The surface that this nanobody covered on its target, a DUF4864 domain-containing protein from Rhodobacterales, ran from a group of helices across to the neighbouring strands. It combined hydrophobic side chains with serines, charged residues and exposed backbone.

The target sequence: MKKILAAFLIIMLSTASVSSNETEYQKVIRSQIEAFSNDDMETAFEFASPSIKSIFGNYIRFGSMVRQGYPMVFRQKNLTFKETKSKNSVAFQNVLIEDLSGDLHLLRYRLILLKGSWKIAGVEFLRTEIMAI

The starting nanobody: QVQLQESGGGSVQAGGSLKLSCAASGRIRSIFLMGWFRQAPGQDREFVATILYNGGALYADSVKGRFTISRDNAKNTGYLQMNSLKPEDTAVYYCAALVWTDDDDGDYTPYWGQGTQVTVSS

The two are predicted to dock like this:
């Protein structure tokens, strides 16, 4: 009995709990990606800006477009917030997604603040280049 | 301002092909999305196809396998290749785009073309 208890206590080396004080617009990105990961297109659609909503008309068409163009937001191994920039009612947030195949995708989210709620107004791929010297 | 100009509409026999073009002009920083919608007389405007700047495309079930959407980002131009046309494809086809201009601090601005008639005879 004494030998087993000592082994398990050593494994509890701390990860310091870094406060995940995400910004309000980072929370919106995470919530939309969680909605996609749960196949909840209706909830994911509500985070989209009015212009996105007007072009697609409904969450079914929106969800189909996202699945076709951005499959990495539905299933991922890792999601990391990178550089962020905000000014007034606009925010840009870089998001690094590792998909289930291990491929990395760097996305830049454009968000707008409308009536106290952040909305996702666009997502674009950024190219990651490795400079060799 | 931004303008969308459709071309390539016309009349064709069933089984024929047409290629629509949509040229965007004006102050354009980027076009996030280009798409095609259509409206037959007495019906609501319906979705046909969209394409993102990265090439991701979506099709309505009624045109899948017969229509192909593409875009040339350098020319700010979208295309809809329509093959195996049927009389039920008869409609006014509208180009749409979500455009980011240098003056936009907020959402993309949606633009619509004036429409081009496609008529498919049996």
């Amino acid at each position: 009995m004494k030998k087993i208890l000592a082994a398990f206590l050593i494994i509890m080396l701390s990860t310091a709990s870094v406060s995940s004080n995400e910004t309000e617009y980072q929370k919106v990105i995470r919530s939309q990606i969680e909605a996609f990961s749960n196949d909840d297109m209706e909830t994911a659609f509500e985070f989209a800006s009015p212009s996105i909503k007007s072009i697609f008309g409904n969450y079914i068409r929106f969800g189909s477009m996202v699945r076709q163009g951005y499959p990495m937001v539905f299933r991922q191994k890792n999601l990391t917030f990178k550089e962020t920039k905000s000014k007034n009612s606009v925010a840009f947030q870089n998001v690094l997604i590792e998909d289930l195949s291990g491929d990395l995708h760097l996305l830049r989210y454009r968000l707008i603040l409308l009536k106290g709620s952040w909305k996702i107004a666009g997502v674009e791929f950024l190219r990651t280049e490795i400079m060799a010297i | 301002q931004v303008q969308l100009q459709e071309s390539g509409g016309g009349s064709v026999q069933a089984g024929g092909s047409l290629k629509l073009s949509c040229a965007a002009s004006g102050r354009i920083r980027s076009i996030f999305l280009m798409g095609w919608f259509r409206q037959a007389p007495g019906q609501d405007r319906e979705f046909v196809a969209t394409i993102l700047y990265n090439g991701g495309a979506l099709y309505a079930d009624s045109v899948k396998g017969r229509f192909t959407i593409s875009r040339d980002n350098a020319k700010n131009t979208g295309y809809l290749q329509m093959n195996s046309l049927k009389p039920e494809d008869t409609a006014v086809y509208y180009c749409a785009a979500l455009v980011w201009t240098d003056d936009d601090d907020g959402d993309y601005t949606p633009y619509w073309g004036q429409g081009t008639q496609v008529t498919v005879s049996s």

Nothing here was measured; every structure and every effect on binding was predicted. Residues are numbered sequentially along each chain, without an antibody numbering scheme.

At the outset, the binder's Phe32, Leu33, Phe37 and Leu98 lay over a patch formed by target Ile52, Ile55 and Phe56. CDR2 reached target Met65, Tyr70 and Phe125, while CDR3 spanned target Ser51 and Arg110. Each step was made from the best design so far, the parent sequence, and judged against it.

The first step put serine in place of Leu58 in CDR2 and tryptophan in place of Leu98 in CDR3. Relative to the parent sequence, predicted affinity was lowered. Leu58 had rested against target Ser64 and Met65, whereas serine only grazed the surface. Leu98 had covered target Ser51, Ile52 and Ile55, of which tryptophan kept just Ile55. New contacts elsewhere, including a salt bridge from binder Arg29 to target Glu124, apparently did not compensate, and neither mutation was kept.

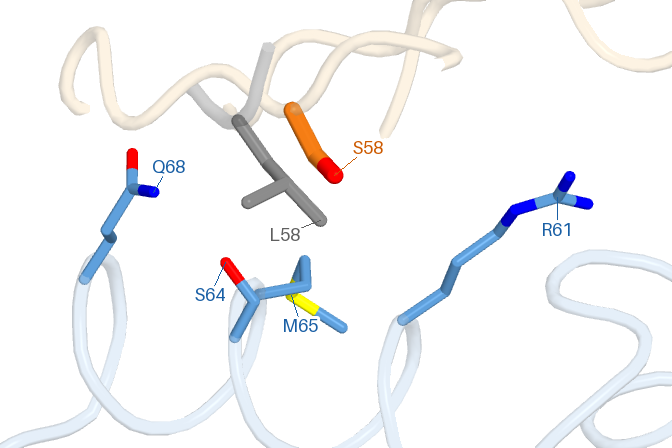
Serine in place of Leu58, with the old side chain gray, the new one orange, and target Arg61, Ser64, Met65 and Gln68 blue. Throughout, dashed lines are the polar contacts of just the one model drawn; the discussion ignores those that don't recur across predictions.

Calculations indicated that asparagine in place of Leu58, with serine in place of Trp100 in CDR3, strongly favored complex formation. Asparagine, close to leucine in size, preserved the packing against target Ser64 and Met65 and added a hydrogen bond to Ser64. Ser100 gave up the tryptophan's packing against target Phe92 and Arg110, while binder Phe32 gained target Gly122 and Glu124. Either mutation could have driven the improvement, and both entered the parent sequence.

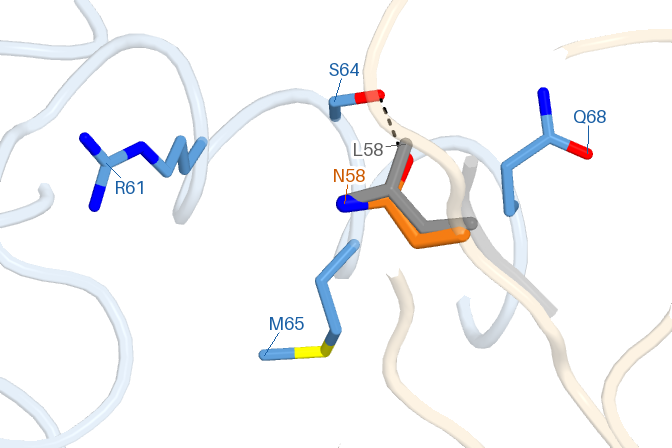
Asparagine in place of Leu58, beside target Arg61, Ser64, Met65 and Gln68.

The variant with phenylalanine in place of Tyr53 in CDR2 and serine in place of Gly106 in CDR3 showed a large loss of predicted affinity. Tyr53 had leaned on target Glu124 and hydrogen-bonded to the backbone of Phe125; without the hydroxyl, the ring found no lasting contact. Ser106 lost the glycine's backbone hydrogen bond to target Arg110. Both loops thus gave up a polar attachment, a plausible cause, and the parent sequence stood.

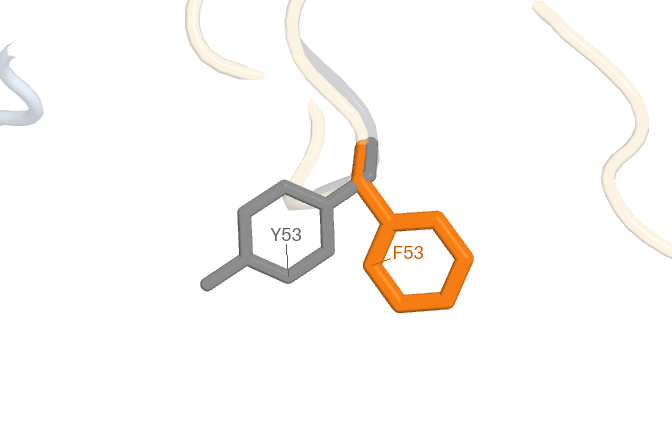
Phenylalanine in place of Tyr53, with the old binder superimposed on the new pose.

Next came threonine in place of Ala57 in CDR2 and glutamate in place of Asp107 in CDR3. Modelled affinity fell sharply, and both were discarded. Ala57 had only brushed the target, and threonine made no steady contact. Asp107, however, had hydrogen-bonded to target Ser49 and to both the side chain and backbone of Ser51. Glutamate retained only the packing against target Ile112, suggesting that its extra methylene carried the carboxylate out of position.

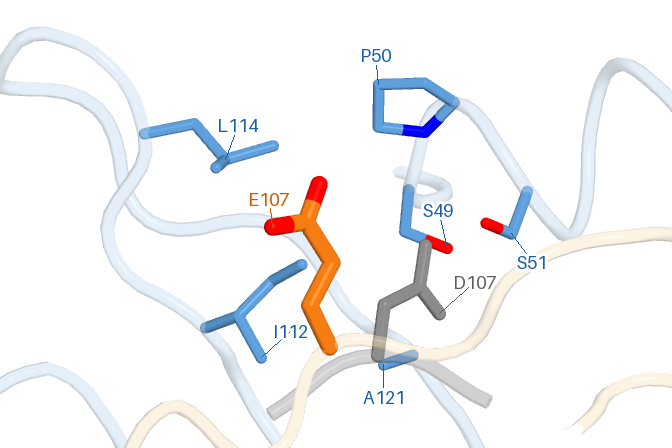
Glutamate in place of Asp107, near target Ser49, Pro50, Ser51 and Ile112.

Lysine in place of Tyr53 and tyrosine in place of Asn58 were calculated to disfavor the complex strongly. Lys53 held none of the tyrosine's contacts. The whole binder shifted, leaving Tyr58 against target Tyr70 and Phe125 instead of Ser64 and Met65, and binder Leu52 lost its packing on target Met65 and Tyr70. The fit of CDR2 seemed broadly disturbed, and the pair was dropped.

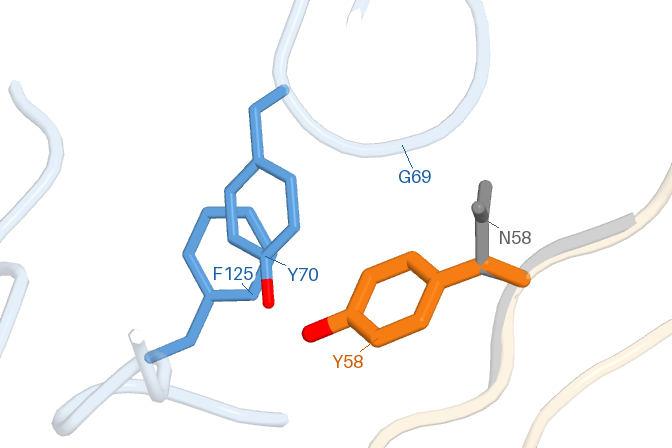
Tyrosine in place of Asn58, with the old binder overlaid on the new pose beside target Gly69, Tyr70 and Phe125.

Arginine in place of Asn58 with phenylalanine in place of Leu98 gave a large predicted loss and was not retained. Both mutations put larger side chains at sites already in contact with the target's helices. Crowding was conceivable, but the binder could not be placed reliably, so there were no new contacts to interpret.

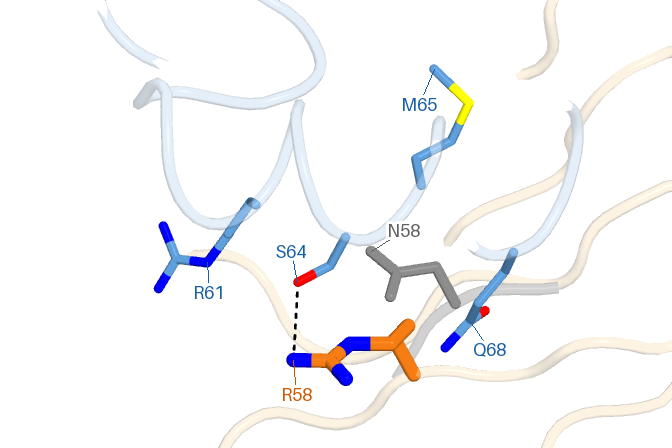
Arginine in place of Asn58, with target Arg61, Ser64, Met65 and Gln68.

The following step introduced methionine in place of Phe32 in CDR1 and valine in place of Pro110 in CDR3. Computed affinity was much lower than that of the parent sequence, which stayed. The phenyl ring had bridged target Ile52, Gly122 and Glu124, but methionine reached only Gly122. Valine packed against target Ser51, which proline had merely skimmed, so the missing ring looked the likelier cause.

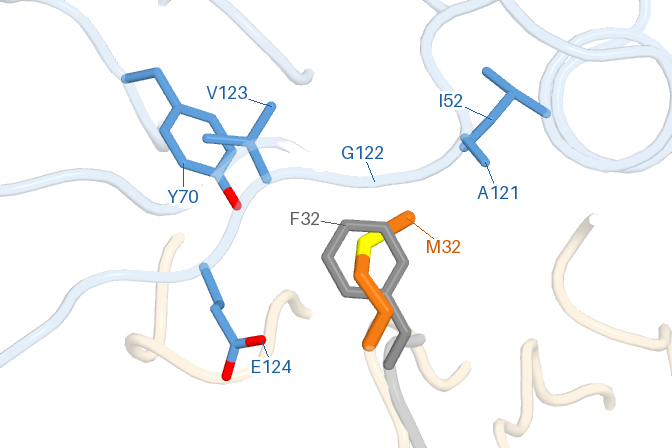
Methionine in place of Phe32, among target Ile52, Tyr70, Gly122 and Glu124.

In the calculations, tyrosine in place of Leu33 in CDR1 and tryptophan in place of Asn54 in CDR2 weighed heavily against complex formation. Tyr33 still met target Ile55 and Phe56, and Trp54 added target Gly69 and Tyr70 to the existing contact with Phe125. The contacts did not explain this result, and neither mutation went forward.

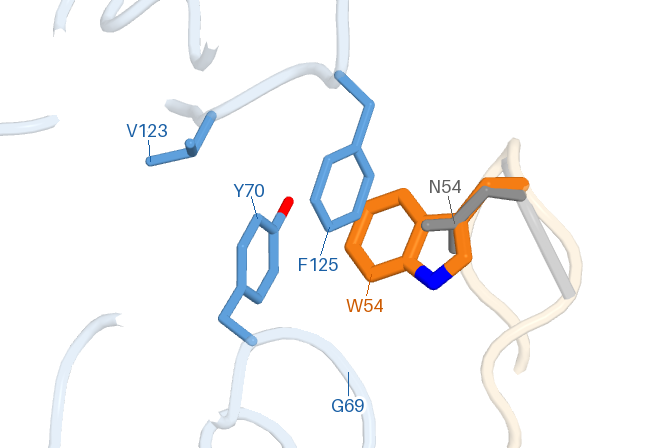
Tryptophan in place of Asn54, beside target Gly69, Tyr70, Val123 and Phe125.

With leucine in place of both Phe32 and Ser100, the prediction was a large loss of affinity. Leu100 packed against target Arg110, which serine had hardly reached. Leu32, though, lost the ring's packing and made only glancing contacts around target Tyr70 and Gly122, perhaps because it was too small to span the site. The parent sequence was unchanged.

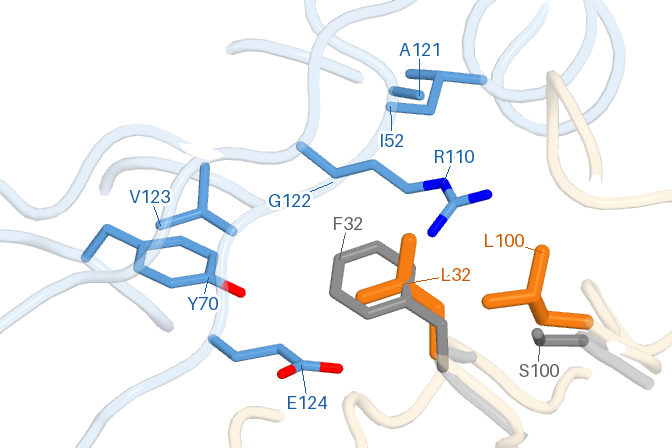
Leucine in place of Phe32 and Ser100, with target Ile52, Tyr70, Arg110 and Gly122.

Another step placed lysine at two positions, in place of Phe32 and of Tyr108 in CDR3. Expected affinity dropped steeply, and the variant was set aside. Tyr108 had lain against target Arg110 and Ala121, its backbone hydrogen-bonded to Ser51. No dependable pose emerged, although exchanging two packed rings for flexible, charged chains would plausibly be costly.

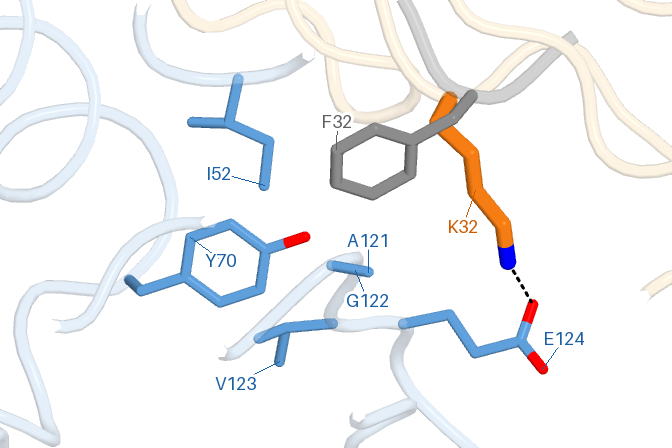
Lysine in place of Phe32, near target Ile52, Tyr70, Gly122 and Glu124.

Modelling indicated that tryptophan in place of Leu33 and threonine in place of Asp103 in CDR3 greatly disfavored binding. Position 103 had little contact before or after. Trp33 touched target Ile55 and Phe56 as leucine had, but binder Phe32 lost target Ile52 and Glu124, and binder Tyr53 also came off Glu124. The larger ring may have displaced its neighbours, and neither mutation was kept.

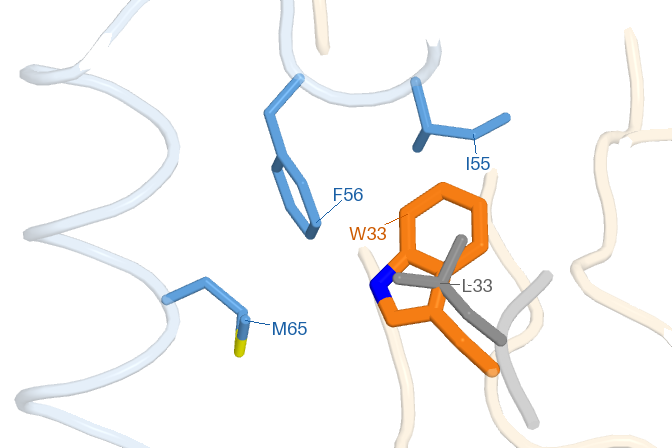
Tryptophan in place of Leu33, beside target Ile55, Phe56 and Met65.

The variant carrying leucine in place of Phe32 and isoleucine in place of Asp107 suffered a large predicted loss and went no further. Its position on the target was too uncertain to assign contacts. On chemical grounds, it lacked the ring at position 32, and an isoleucine side chain could not reproduce the aspartate's hydrogen bonds to target Ser49 and Ser51.

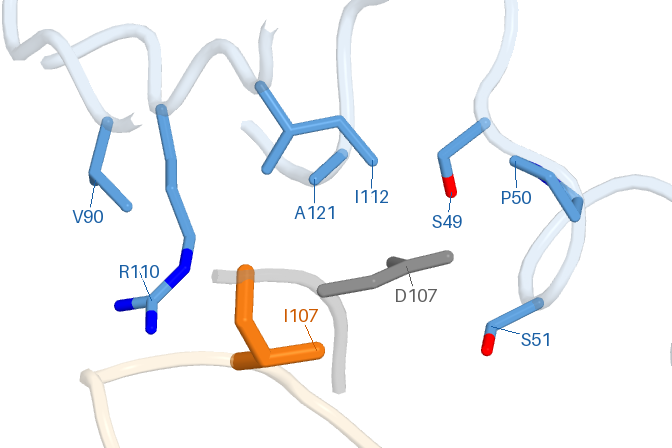
Isoleucine in place of Asp107, with the variant laid onto the earlier pose near target Ser49, Ser51, Arg110 and Ile112.

Then came tryptophan in place of Phe32 and leucine in place of Ser100. Relative to the parent sequence, predicted affinity was raised, and both were adopted. Trp32 kept target Ile52 and Gly122, exchanged packing on Glu124 for Tyr70, and hydrogen-bonded to Tyr70 and the backbone of Val123. Leu100 again rested on target Arg110. The earlier double-leucine variant differed only at position 32, so tryptophan clearly outperformed leucine there, probably because the indole offered both a broad face and a polar NH. The contribution of Leu100 was not isolated.

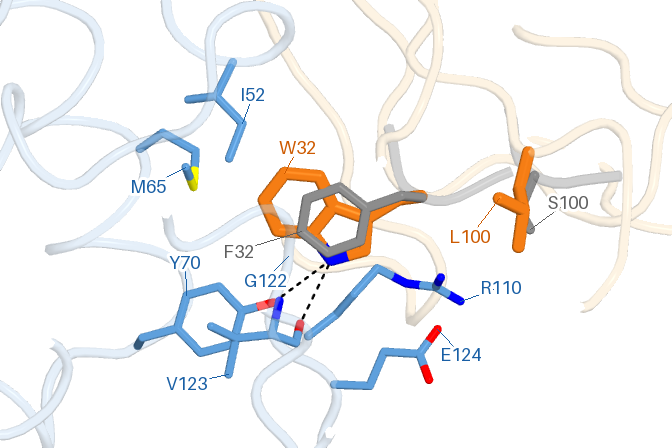
Tryptophan in place of Phe32 and leucine in place of Ser100, with target Ile52, Tyr70, Arg110, Gly122 and Val123.

Histidine in place of Asn54 and leucine in place of Pro110 were calculated to favor complex formation. Asn54 had by now only a faint contact with target Phe125, whereas histidine packed against Gly69, Tyr70 and Phe125 and hydrogen-bonded to the Gly69 backbone. Leu110 lay on target Ser54 and Ile55, where proline had met Ser51 and Ile55. A compact polar ring and a longer aliphatic chain may each have helped, and both joined the parent sequence.

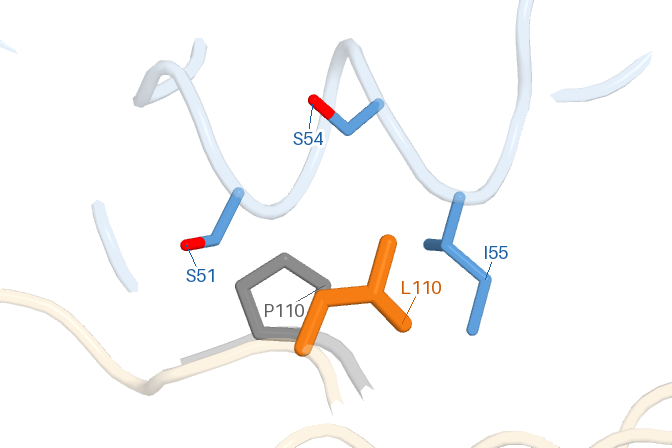
Leucine in place of Pro110, beside target Ser51, Ser54 and Ile55.

Leucine in place of Asp105 and glutamate in place of Gly106, both in CDR3, left predicted affinity about level. Leu105 gained a backbone hydrogen bond to target Arg110, while Glu106 kept the glycine's bond to that residue and added packing on target Val90. Binder Asp107, however, lost its hydrogen bonds to target Ser49 and Ser51. Gains and losses may have cancelled, and the parent sequence was retained.

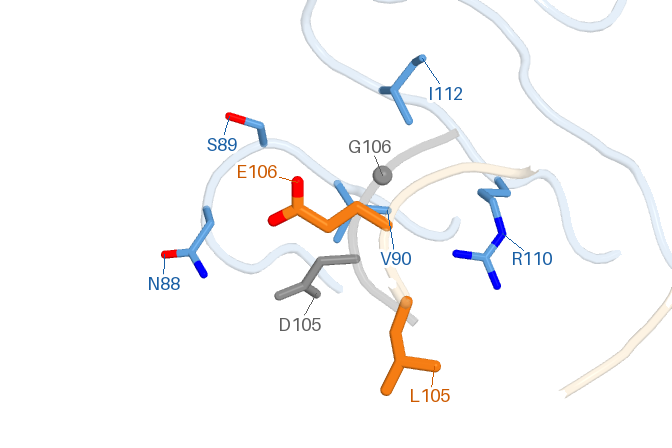
Leucine in place of Asp105 and glutamate in place of Gly106, near target Val90, Arg110 and Ile112.

The best design therefore carried Trp32, His54, Asn58, Leu100 and Leu110. It was predicted to bind far better than the starting nanobody, with a confidently modelled interface.

Its sequence: QVQLQESGGGSVQAGGSLKLSCAASGRIRSIWLMGWFRQAPGQDREFVATILYHGGANYADSVKGRFTISRDNAKNTGYLQMNSLKPEDTAVYYCAALVLTDDDDGDYTLYWGQGTQVTVSS

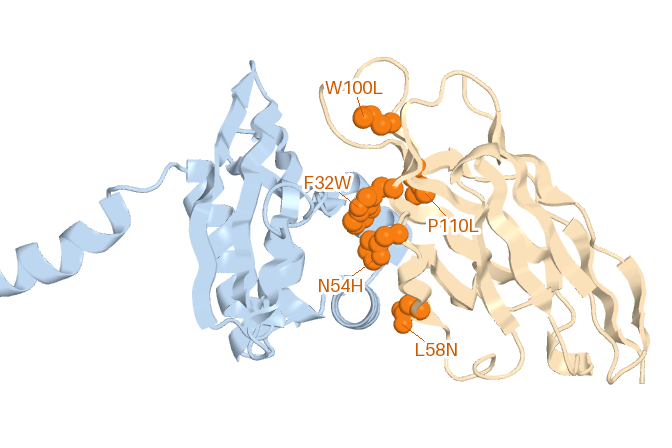
The final complex, with the target pale blue, the binder pale orange and the side chains that differ from the start as orange spheres.

On this target, the predictions favored a large aromatic residue at binder position 32, with tryptophan bridging target Ile52, Tyr70 and Gly122, and leucines at 33, 98 and 110 around target Ile55. In CDR2 they favored side chains that both packed and hydrogen-bonded: Tyr53 to the backbone of target Phe125, His54 to that of Gly69, and Asn58 to Ser64. In CDR3, the short carboxylate of Asp107 suited target Ser49 and Ser51, while Leu100, Tyr108 and the loop's backbone held target Arg110. Because mutations came in pairs, individual blame remained uncertain, but the predictions argued against aromatic residues at binder positions 33 or 98, non-aromatic ones at 32, serine or bulky residues at 58, and replacement of Tyr53 or Asp107.